The target is an Lrp/AsnC family leucine-responsive transcriptional regulator from Thermomonospora, possibly a single domain of it, and the binder is a nanobody. Every structure and every change in binding described here is a prediction, not a measurement.

Target sequence: MRAQIAVVDPAAAGRPLTMIVTVEIDRRGPQDPAALDRWLAAEPAVQQAWQVAGDADYTLVATARDAAGYRAFLRRLVAENPAVVRCRSGMVLETVKRGLAVPVEDD

Starting nanobody: QVQLQESGGGLVQAGGSLRLSCKASGIIVSDYLMTWYRQAPGKERELVALIDSGGSTYTVDSVKGRFTISRDNVQNTVYLEMNNLKPEDTAVYYCNALDLSTAGDYWGQGTQVTVSS

Modelled complex:
Amino acid sequence: MRAQIAVVDPAAAGRPLTMIVTVEIDRRGPQDPAALDRWLAAEPAVQQAWQVAGDADYTLVATARDAAGYRAFLRRLVAENPAVVRCRSGMVLETVKRGLAVPVEDD
Amino acid sequence: QVQLQESGGGLVQAGGSLRLSCKASGIIVSDYLMTWYRQAPGKERELVALIDSGGSTYTVDSVKGRFTISRDNVQNTVYLEMNNLKPEDTAVYYCNALDLSTAGDYWGQGTQVTVSS
Repeated sequence: MRAQIAVVDPAAAGRPLTMIVTVEIDRRGPQDPAALDRWLAAEPAVQQAWQVAGDADYTLVATARDAAGYRAFLRRLVAENPAVVRCRSGMVLETVKRGLAVPVEDD
Repeated sequence: QVQLQESGGGLVQAGGSLRLSCKASGIIVSDYLMTWYRQAPGKERELVALIDSGGSTYTVDSVKGRFTISRDNVQNTVYLEMNNLKPEDTAVYYCNALDLSTAGDYWGQGTQVTVSS
């Protein structure tokens, strides 16, 4: 067991907008590859972040108070991280399932 | 070389409808976070609606259910469908594109919407 945490409804915490963001970076550029990882780890708006295989390099789950906050987050992500080449984002329209549970087998 | 050109504004009676268009050139609207803002006389510019690169839409509470943002990727145009207009919707409406590679903004020149009683 790595942690025990409360799972809070983001809307009840005053952050009703959830966004899924994909990030593409320039891996061949001069930028420190760990800088984006540290930025993402330190950014309160970012709930989850993964380096992924496929067309994008990262997938993030982030929250915002409103549309202005959503825009501001995307602007900061790009402006503060020179390795970022492109972002694409989609707001979550409805949460079908949100949790961290992992099925545990007894054997 | 990036241009956003709004059209479709005008004078309409309360309860009426207008459809604003934002025709883009020099960018592909589906790669940008596209936003409609409005500015009434003596007030700060305020966000009204946005459509993100994934096609998800948001409208502020004061216009929810009355305004709809949409995008036509073939025409490279973003729309704001405005129904049941009220005098408080009177403003200059601006189209904005947030460049998710540079963090820069592009703005249109605005289109006037006037709603009379």

Residues are numbered sequentially along each chain, not by an antibody scheme. The nanobody sits across a helical face of the target, from Ala67 to Ala79, and a neighbouring strand, from Val85 to Met91. Its CDR2 runs along the strand, while Asp31 in CDR1 forms salt bridges with the target's Arg86 and Arg88. CDR3 covers the target's Leu74, Arg75, Val78 and Ala79, and residues from CDR1, CDR3 and the framework gather around the target's Arg71. Each step makes one mutation in the template, the best design so far, and is judged against it.

What happens when Thr35Tyr puts an aromatic ring at the end of CDR1? Predicted affinity decreases sharply. Thr35 hydrogen-bonds to the target's Arg71, whereas the tyrosine variant cannot be placed on the target with confidence. Both side chains carry a hydroxyl, but tyrosine holds it much farther out, and the ring probably crowds the arginine's surroundings. The template keeps Thr35.

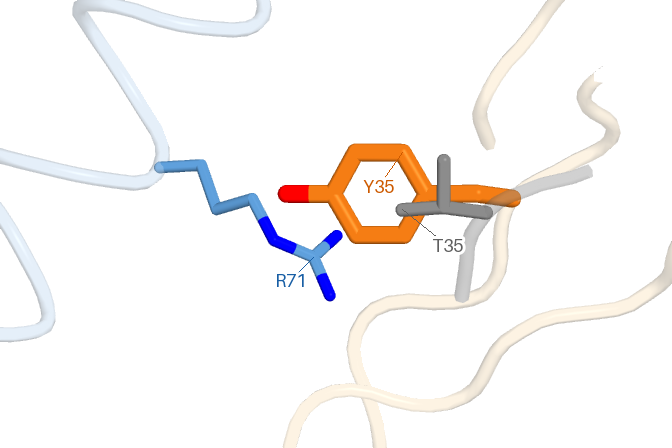
Thr35Tyr beside the target's Arg71, with the old side chain in gray, the new one in orange and the target in blue. The close-ups each come from a single predicted structure, whose polar contacts are dashed; the text follows the consensus of the predictions, so the two can differ.

How does Asn96Gly, at the base of CDR3, fare? It is predicted to be severely damaging. Asn96 also hydrogen-bonds to the target's Arg71, and with glycine no reliable binding mode emerges. Removing the amide takes a partner from the arginine and may loosen the base of the loop as well. Asn96 stays.

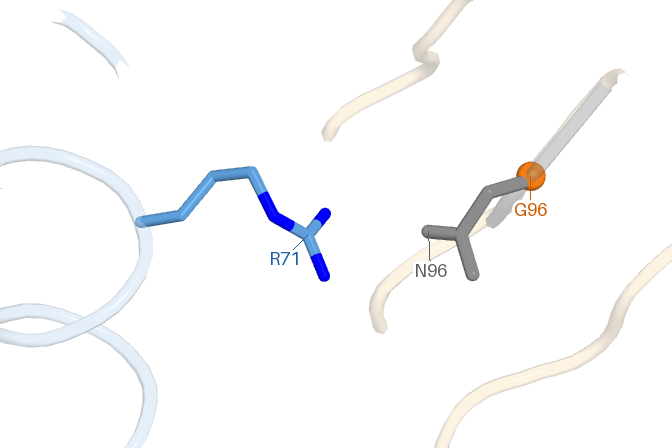
Asn96Gly, laid onto the template's pose, with the target's Arg71.

What about glycine farther along CDR3, with Ala103Gly? This mutation is predicted to be advantageous. Ala103 rests against the target's Arg75, Val78 and Ala79, and its backbone hydrogen-bonds to Arg75. Glycine gives up the packing but keeps the hydrogen bond. Lost contacts do not explain a gain, though the loop may settle more comfortably against the helix without the methyl group. Gly103 enters the template.

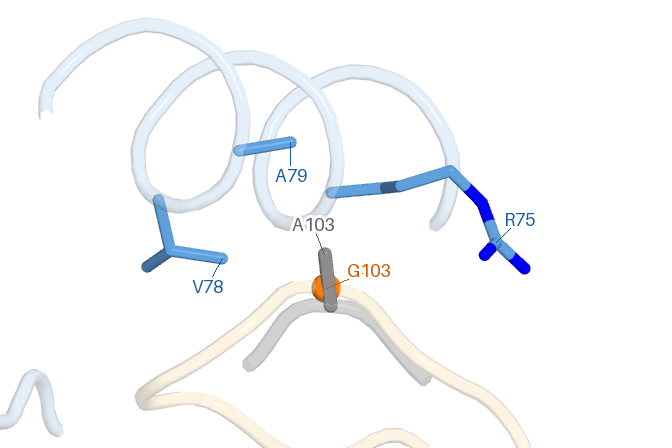
Ala103Gly with the target's Arg75, Val78 and Ala79.

What does Gly54Asp do in CDR2? It brings a steep decrease in predicted affinity. Gly54 makes a backbone-to-backbone hydrogen bond with the target's Ser89, while the aspartate variant has no dependable pose. Glycine can adopt backbone angles that other residues find costly and can approach a strand closely, so a charged side chain may spoil either the turn or the approach. The template is unchanged.

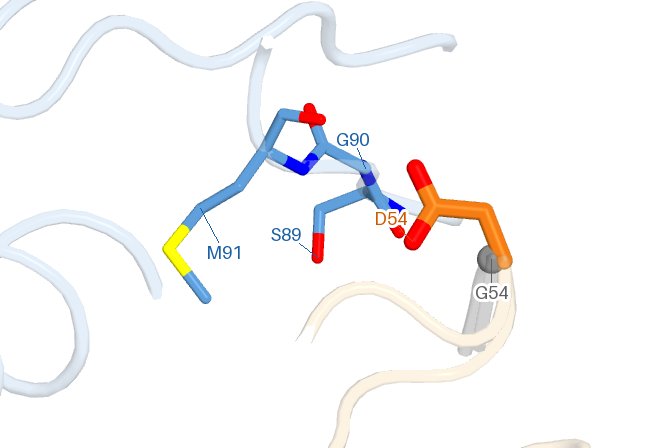
Gly54Asp, laid onto the template's pose, with the target's Ser89, Gly90 and Met91.

Back in CDR3, what comes of Thr102Met? The mutation is predicted to be highly damaging. Thr102 only grazes the target's Val78 and Ala79, yet with methionine the complex is no longer modelled with confidence. Such faint contacts do not account for so large an effect, and the cause could lie in the conformation of the loop. Thr102 is retained.

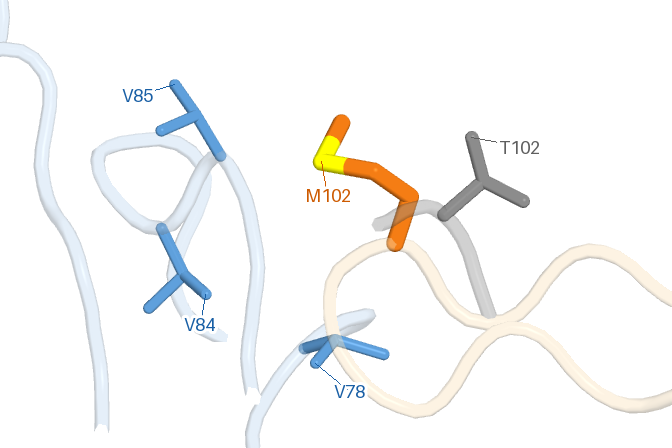
Thr102Met, laid onto the template's pose, with the target's Val78, Val84 and Val85.

How does the design respond to Asp52Asn, which swaps an acid for its amide in CDR2? Predicted affinity decreases greatly. Asp52 hydrogen-bonds to the target's Tyr70 and to the backbone of Met91, and lies against Tyr70, Ser89 and Gly90. The asparagine variant finds no convincing position. Its shape is nearly the same, but it loses the charge and replaces an accepting oxygen with a donating group, which suggests that this site needs the full carboxylate. Asp52 remains.

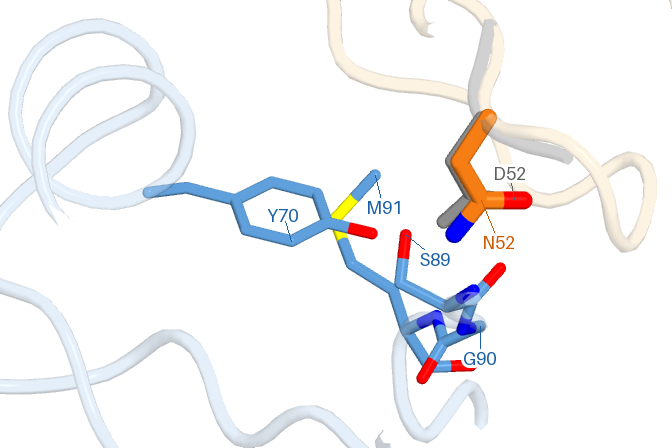
Asp52Asn, laid onto the template's pose, with the target's Tyr70, Ser89, Gly90 and Met91.

What follows when Tyr58Phe removes a hydroxyl from CDR2? The mutation is predicted to be tolerated, with little change either way. Tyr58 leans on the target's Leu17, Ala67 and Met91, and phenylalanine still meets Leu17 and Ala67. The ring appears to supply what this nonpolar patch needs, with the hydroxyl and the Met91 contact adding little. With nothing gained, the template keeps tyrosine.

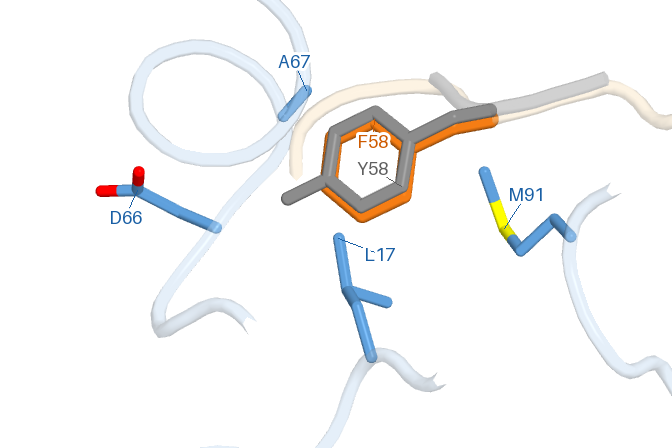
Tyr58Phe with the target's Leu17, Asp66, Ala67 and Met91.

And what of Ser53Thr, which adds a methyl group in the same loop? Predicted affinity increases. Ser53 hydrogen-bonds to the backbone of the target's Ser89, and meets Arg88 through both packing and a hydrogen bond from its own backbone. Threonine keeps only the bond to Ser89, so the contacts alone do not explain the improvement. Its branched side chain may hold the hydroxyl more steadily toward the strand. Thr53 joins Gly103 in the template.

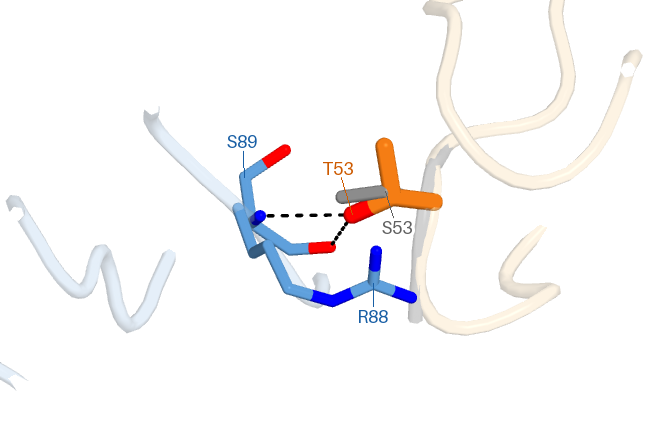
Ser53Thr with the target's Arg88 and Ser89.

What does Thr102Arg make of position 102 in CDR3? Predicted affinity holds about level. Like threonine, arginine only brushes the target's Val78 and Ala79. Since arginine is long too, size alone cannot explain the methionine result. One possibility is that this position suits polar residues that are comfortable in solvent. The template stays with Thr102.

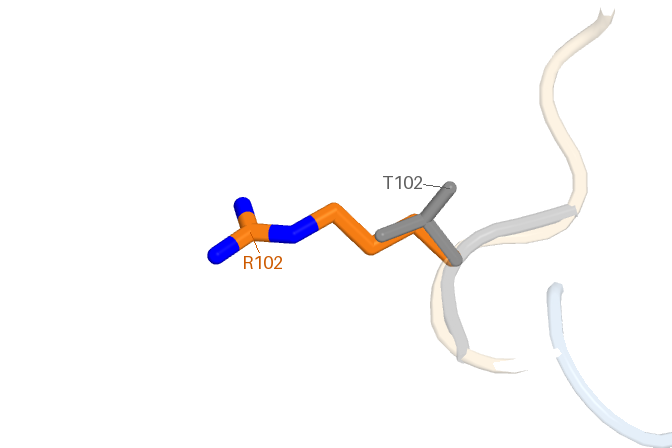
Thr102Arg, with no target residue close enough to be drawn.

Turning to CDR1, what is the effect of Asp31Ser? It is predicted to be damaging, though not drastically so. In the current template, Asp31 forms a salt bridge with the target's Arg88. Serine, short and neutral, scarcely reaches that arginine, and the lost attraction is a likely cause. Asp31 is kept.

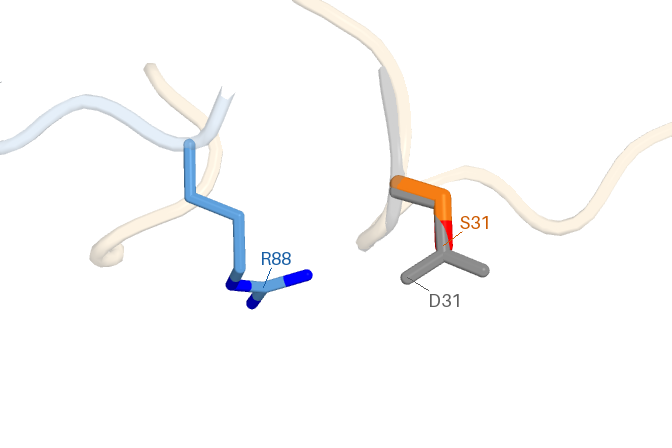
Asp31Ser with the target's Arg88.

How does Asp31Glu compare? This mutation is predicted to be tolerated, leaving affinity about where it was. The salt bridge to the target's Arg88 again gives way to a glancing contact, but glutamate keeps the negative charge. Read together, the serine and glutamate variants suggest that an acid near this arginine-bearing strand matters more than an exact pairing. Aspartate stays in the template.

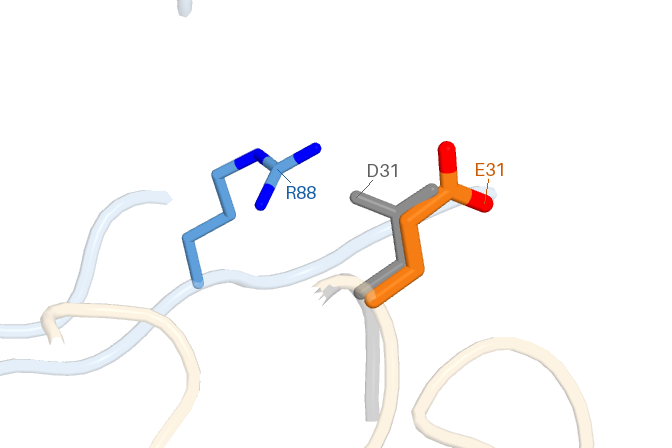
Asp31Glu with the target's Arg88.

What happens when Leu33Gln makes a CDR1 side chain polar? The decrease in predicted affinity is large. Leu33 sits against the target's Arg71, whereas glutamine comes near Tyr70, Arg71, Leu74 and Ser89 without engaging any of them firmly. Arginine has a hydrocarbon stem and a flat face that leucine can cover, and a flexible amide probably fits this setting poorly. Leu33 is retained.

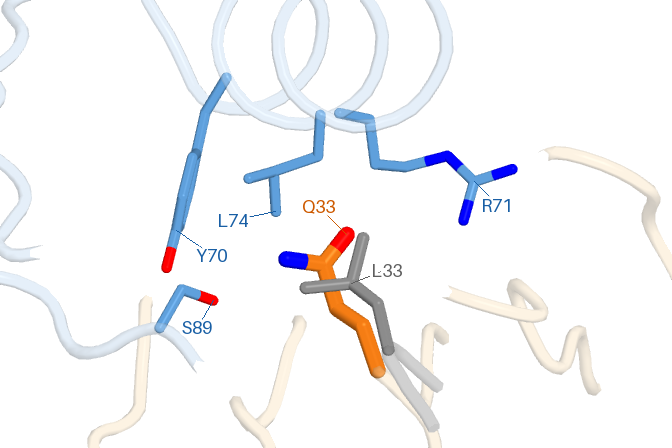
Leu33Gln with the target's Tyr70, Arg71, Leu74 and Ser89.

Where does Gly103Asn take the design? It is predicted to be strongly damaging. Gly103 hydrogen-bonds through its backbone to the target's Arg75. Asparagine presses against Arg75, Val78 and Ala79, as alanine did, but the hydrogen bond is gone. Across these residues, smaller is better, which suggests that a side chain here hinders the backbone's approach to the helix. The template keeps Gly103.

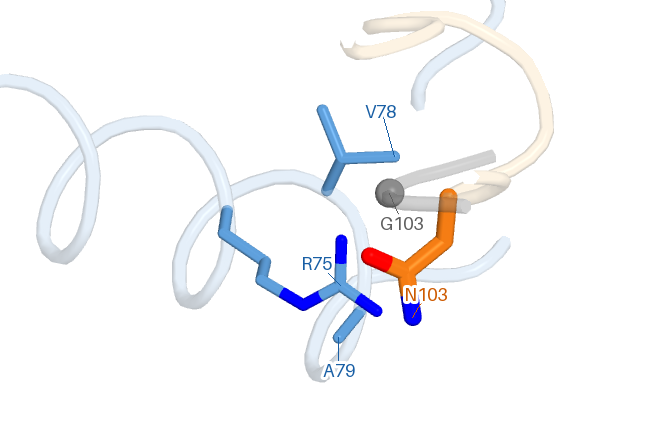
Gly103Asn with the target's Arg75, Val78 and Ala79.

What does a shift in branching do, with Leu100Ile in CDR3? Predicted affinity decreases steeply. In the template, Leu100 nestles against the target's Leu74 and Cys87 and makes a backbone-to-backbone hydrogen bond with Cys87. Isoleucine loses all of this and touches Arg86 instead. The residues are isomers, so shape is the likely cause: a branch next to the backbone may prevent the fit between helix and strand. Leu100 stays.

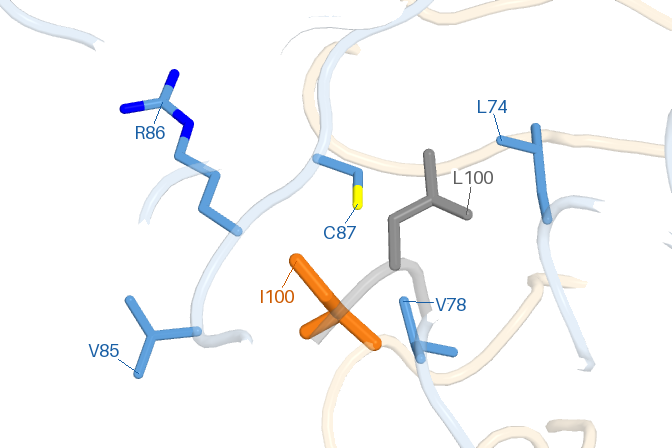
Leu100Ile with the target's Leu74, Val78, Val85, Arg86 and Cys87.

Returning to CDR2, how does Thr53Ala turn out? The mutation is predicted to be very damaging. Thr53 hydrogen-bonds to the backbone of the target's Ser89, while alanine only skims Arg88 and Ser89. The binder's Gly54 loses its own backbone bond to Ser89 too. Serine and threonine share a hydroxyl that alanine lacks, so that group probably helps hold the whole turn against the strand. Thr53 remains.

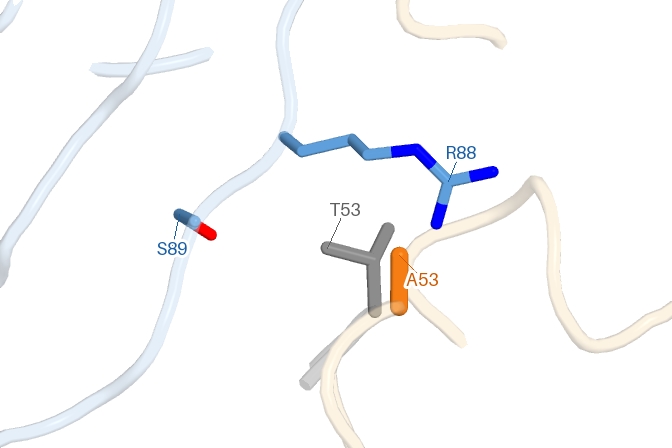
Thr53Ala with the target's Arg88 and Ser89.

What results from Leu50Gly, at the start of CDR2? Predicted affinity decreases by a wide margin. Leu50 covers the target's Ala67 and Tyr70, and without its side chain no trustworthy arrangement is found. Glycine probably leaves a hollow over this nonpolar part of the helix and may also weaken the nanobody's own strand. The template keeps Leu50.

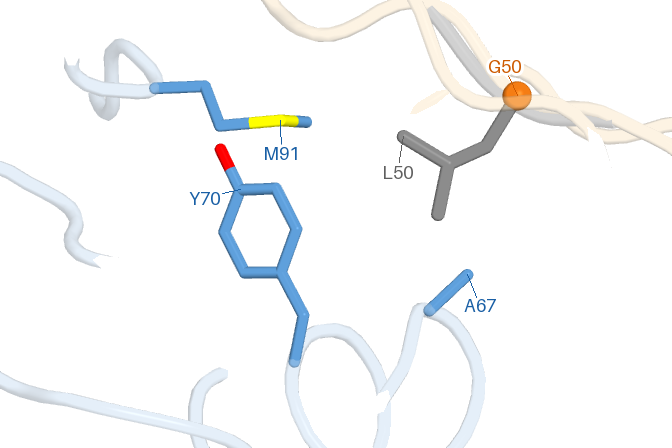
Leu50Gly, laid onto the template's pose, with the target's Ala67, Tyr70 and Met91.

What does an aromatic ring do in CDR1, with Leu33Phe? It is predicted to be severely damaging. Leucine rests on the target's Arg71, but the phenylalanine variant yields no credible pose. Taken with the glutamine result, this suggests that the site needs a side chain that is both nonpolar and compact. The template is left as it is.

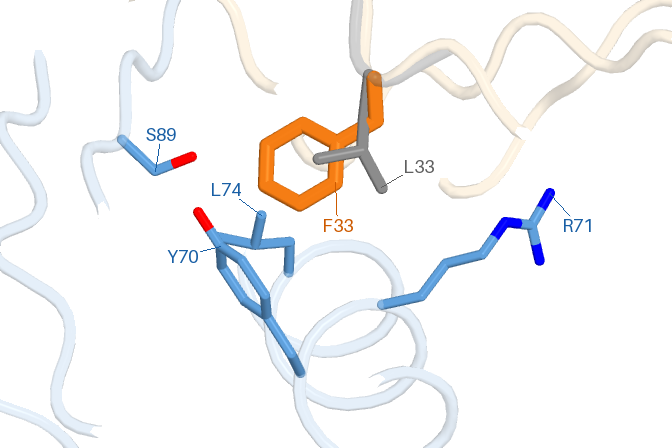
Leu33Phe, laid onto the template's pose, with the target's Tyr70, Arg71, Leu74 and Ser89.

The best design overall carries Ser53Thr and Ala103Gly. Its predicted affinity exceeds that of the starting nanobody, and its interface is modelled with moderate confidence.

Final nanobody: QVQLQESGGGLVQAGGSLRLSCKASGIIVSDYLMTWYRQAPGKERELVALIDTGGSTYTVDSVKGRFTISRDNVQNTVYLEMNNLKPEDTAVYYCNALDLSTGGDYWGQGTQVTVSS

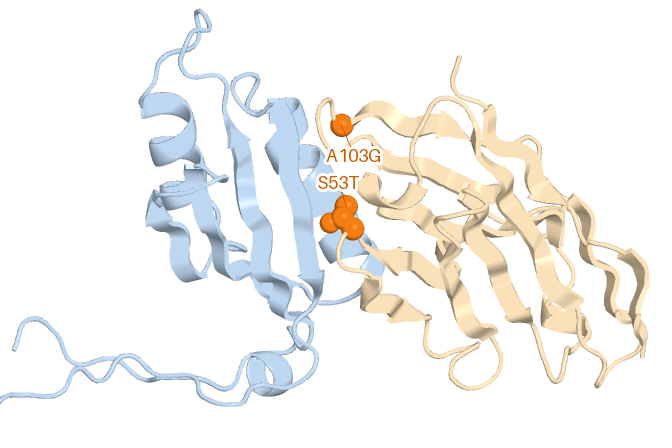
The whole final complex, with the target in pale blue, the binder in pale orange and the side chains that differ from the start as orange spheres.

What, then, does this target want? Around its Arg71, the predictions favor polar partners from the binder's Tyr37, Asn96 and Asp105, with nonpolar cover from Leu33 and Leu98. Position 35 does better with threonine than with tyrosine, although its hydrogen bond is absent from the final model. Along the target's strand, they favor a carboxylate at binder position 52, a hydroxyl at 53, preferably from threonine, glycine at 54 and either acid at 31. The nonpolar patches suit leucine at binder positions 50 and 100 and either tyrosine or phenylalanine at 58, while glycine at 103 suits the close approach to the target's Arg75.

The predictions argue against large rings at binder positions 33 and 35, glutamine at 33, glycine at 50 or 96, isoleucine at 100, and methionine at 102, where threonine or arginine serves. Above all, they favor close fit and well-placed hydrogen bonds to the target's strand and arginines over added bulk.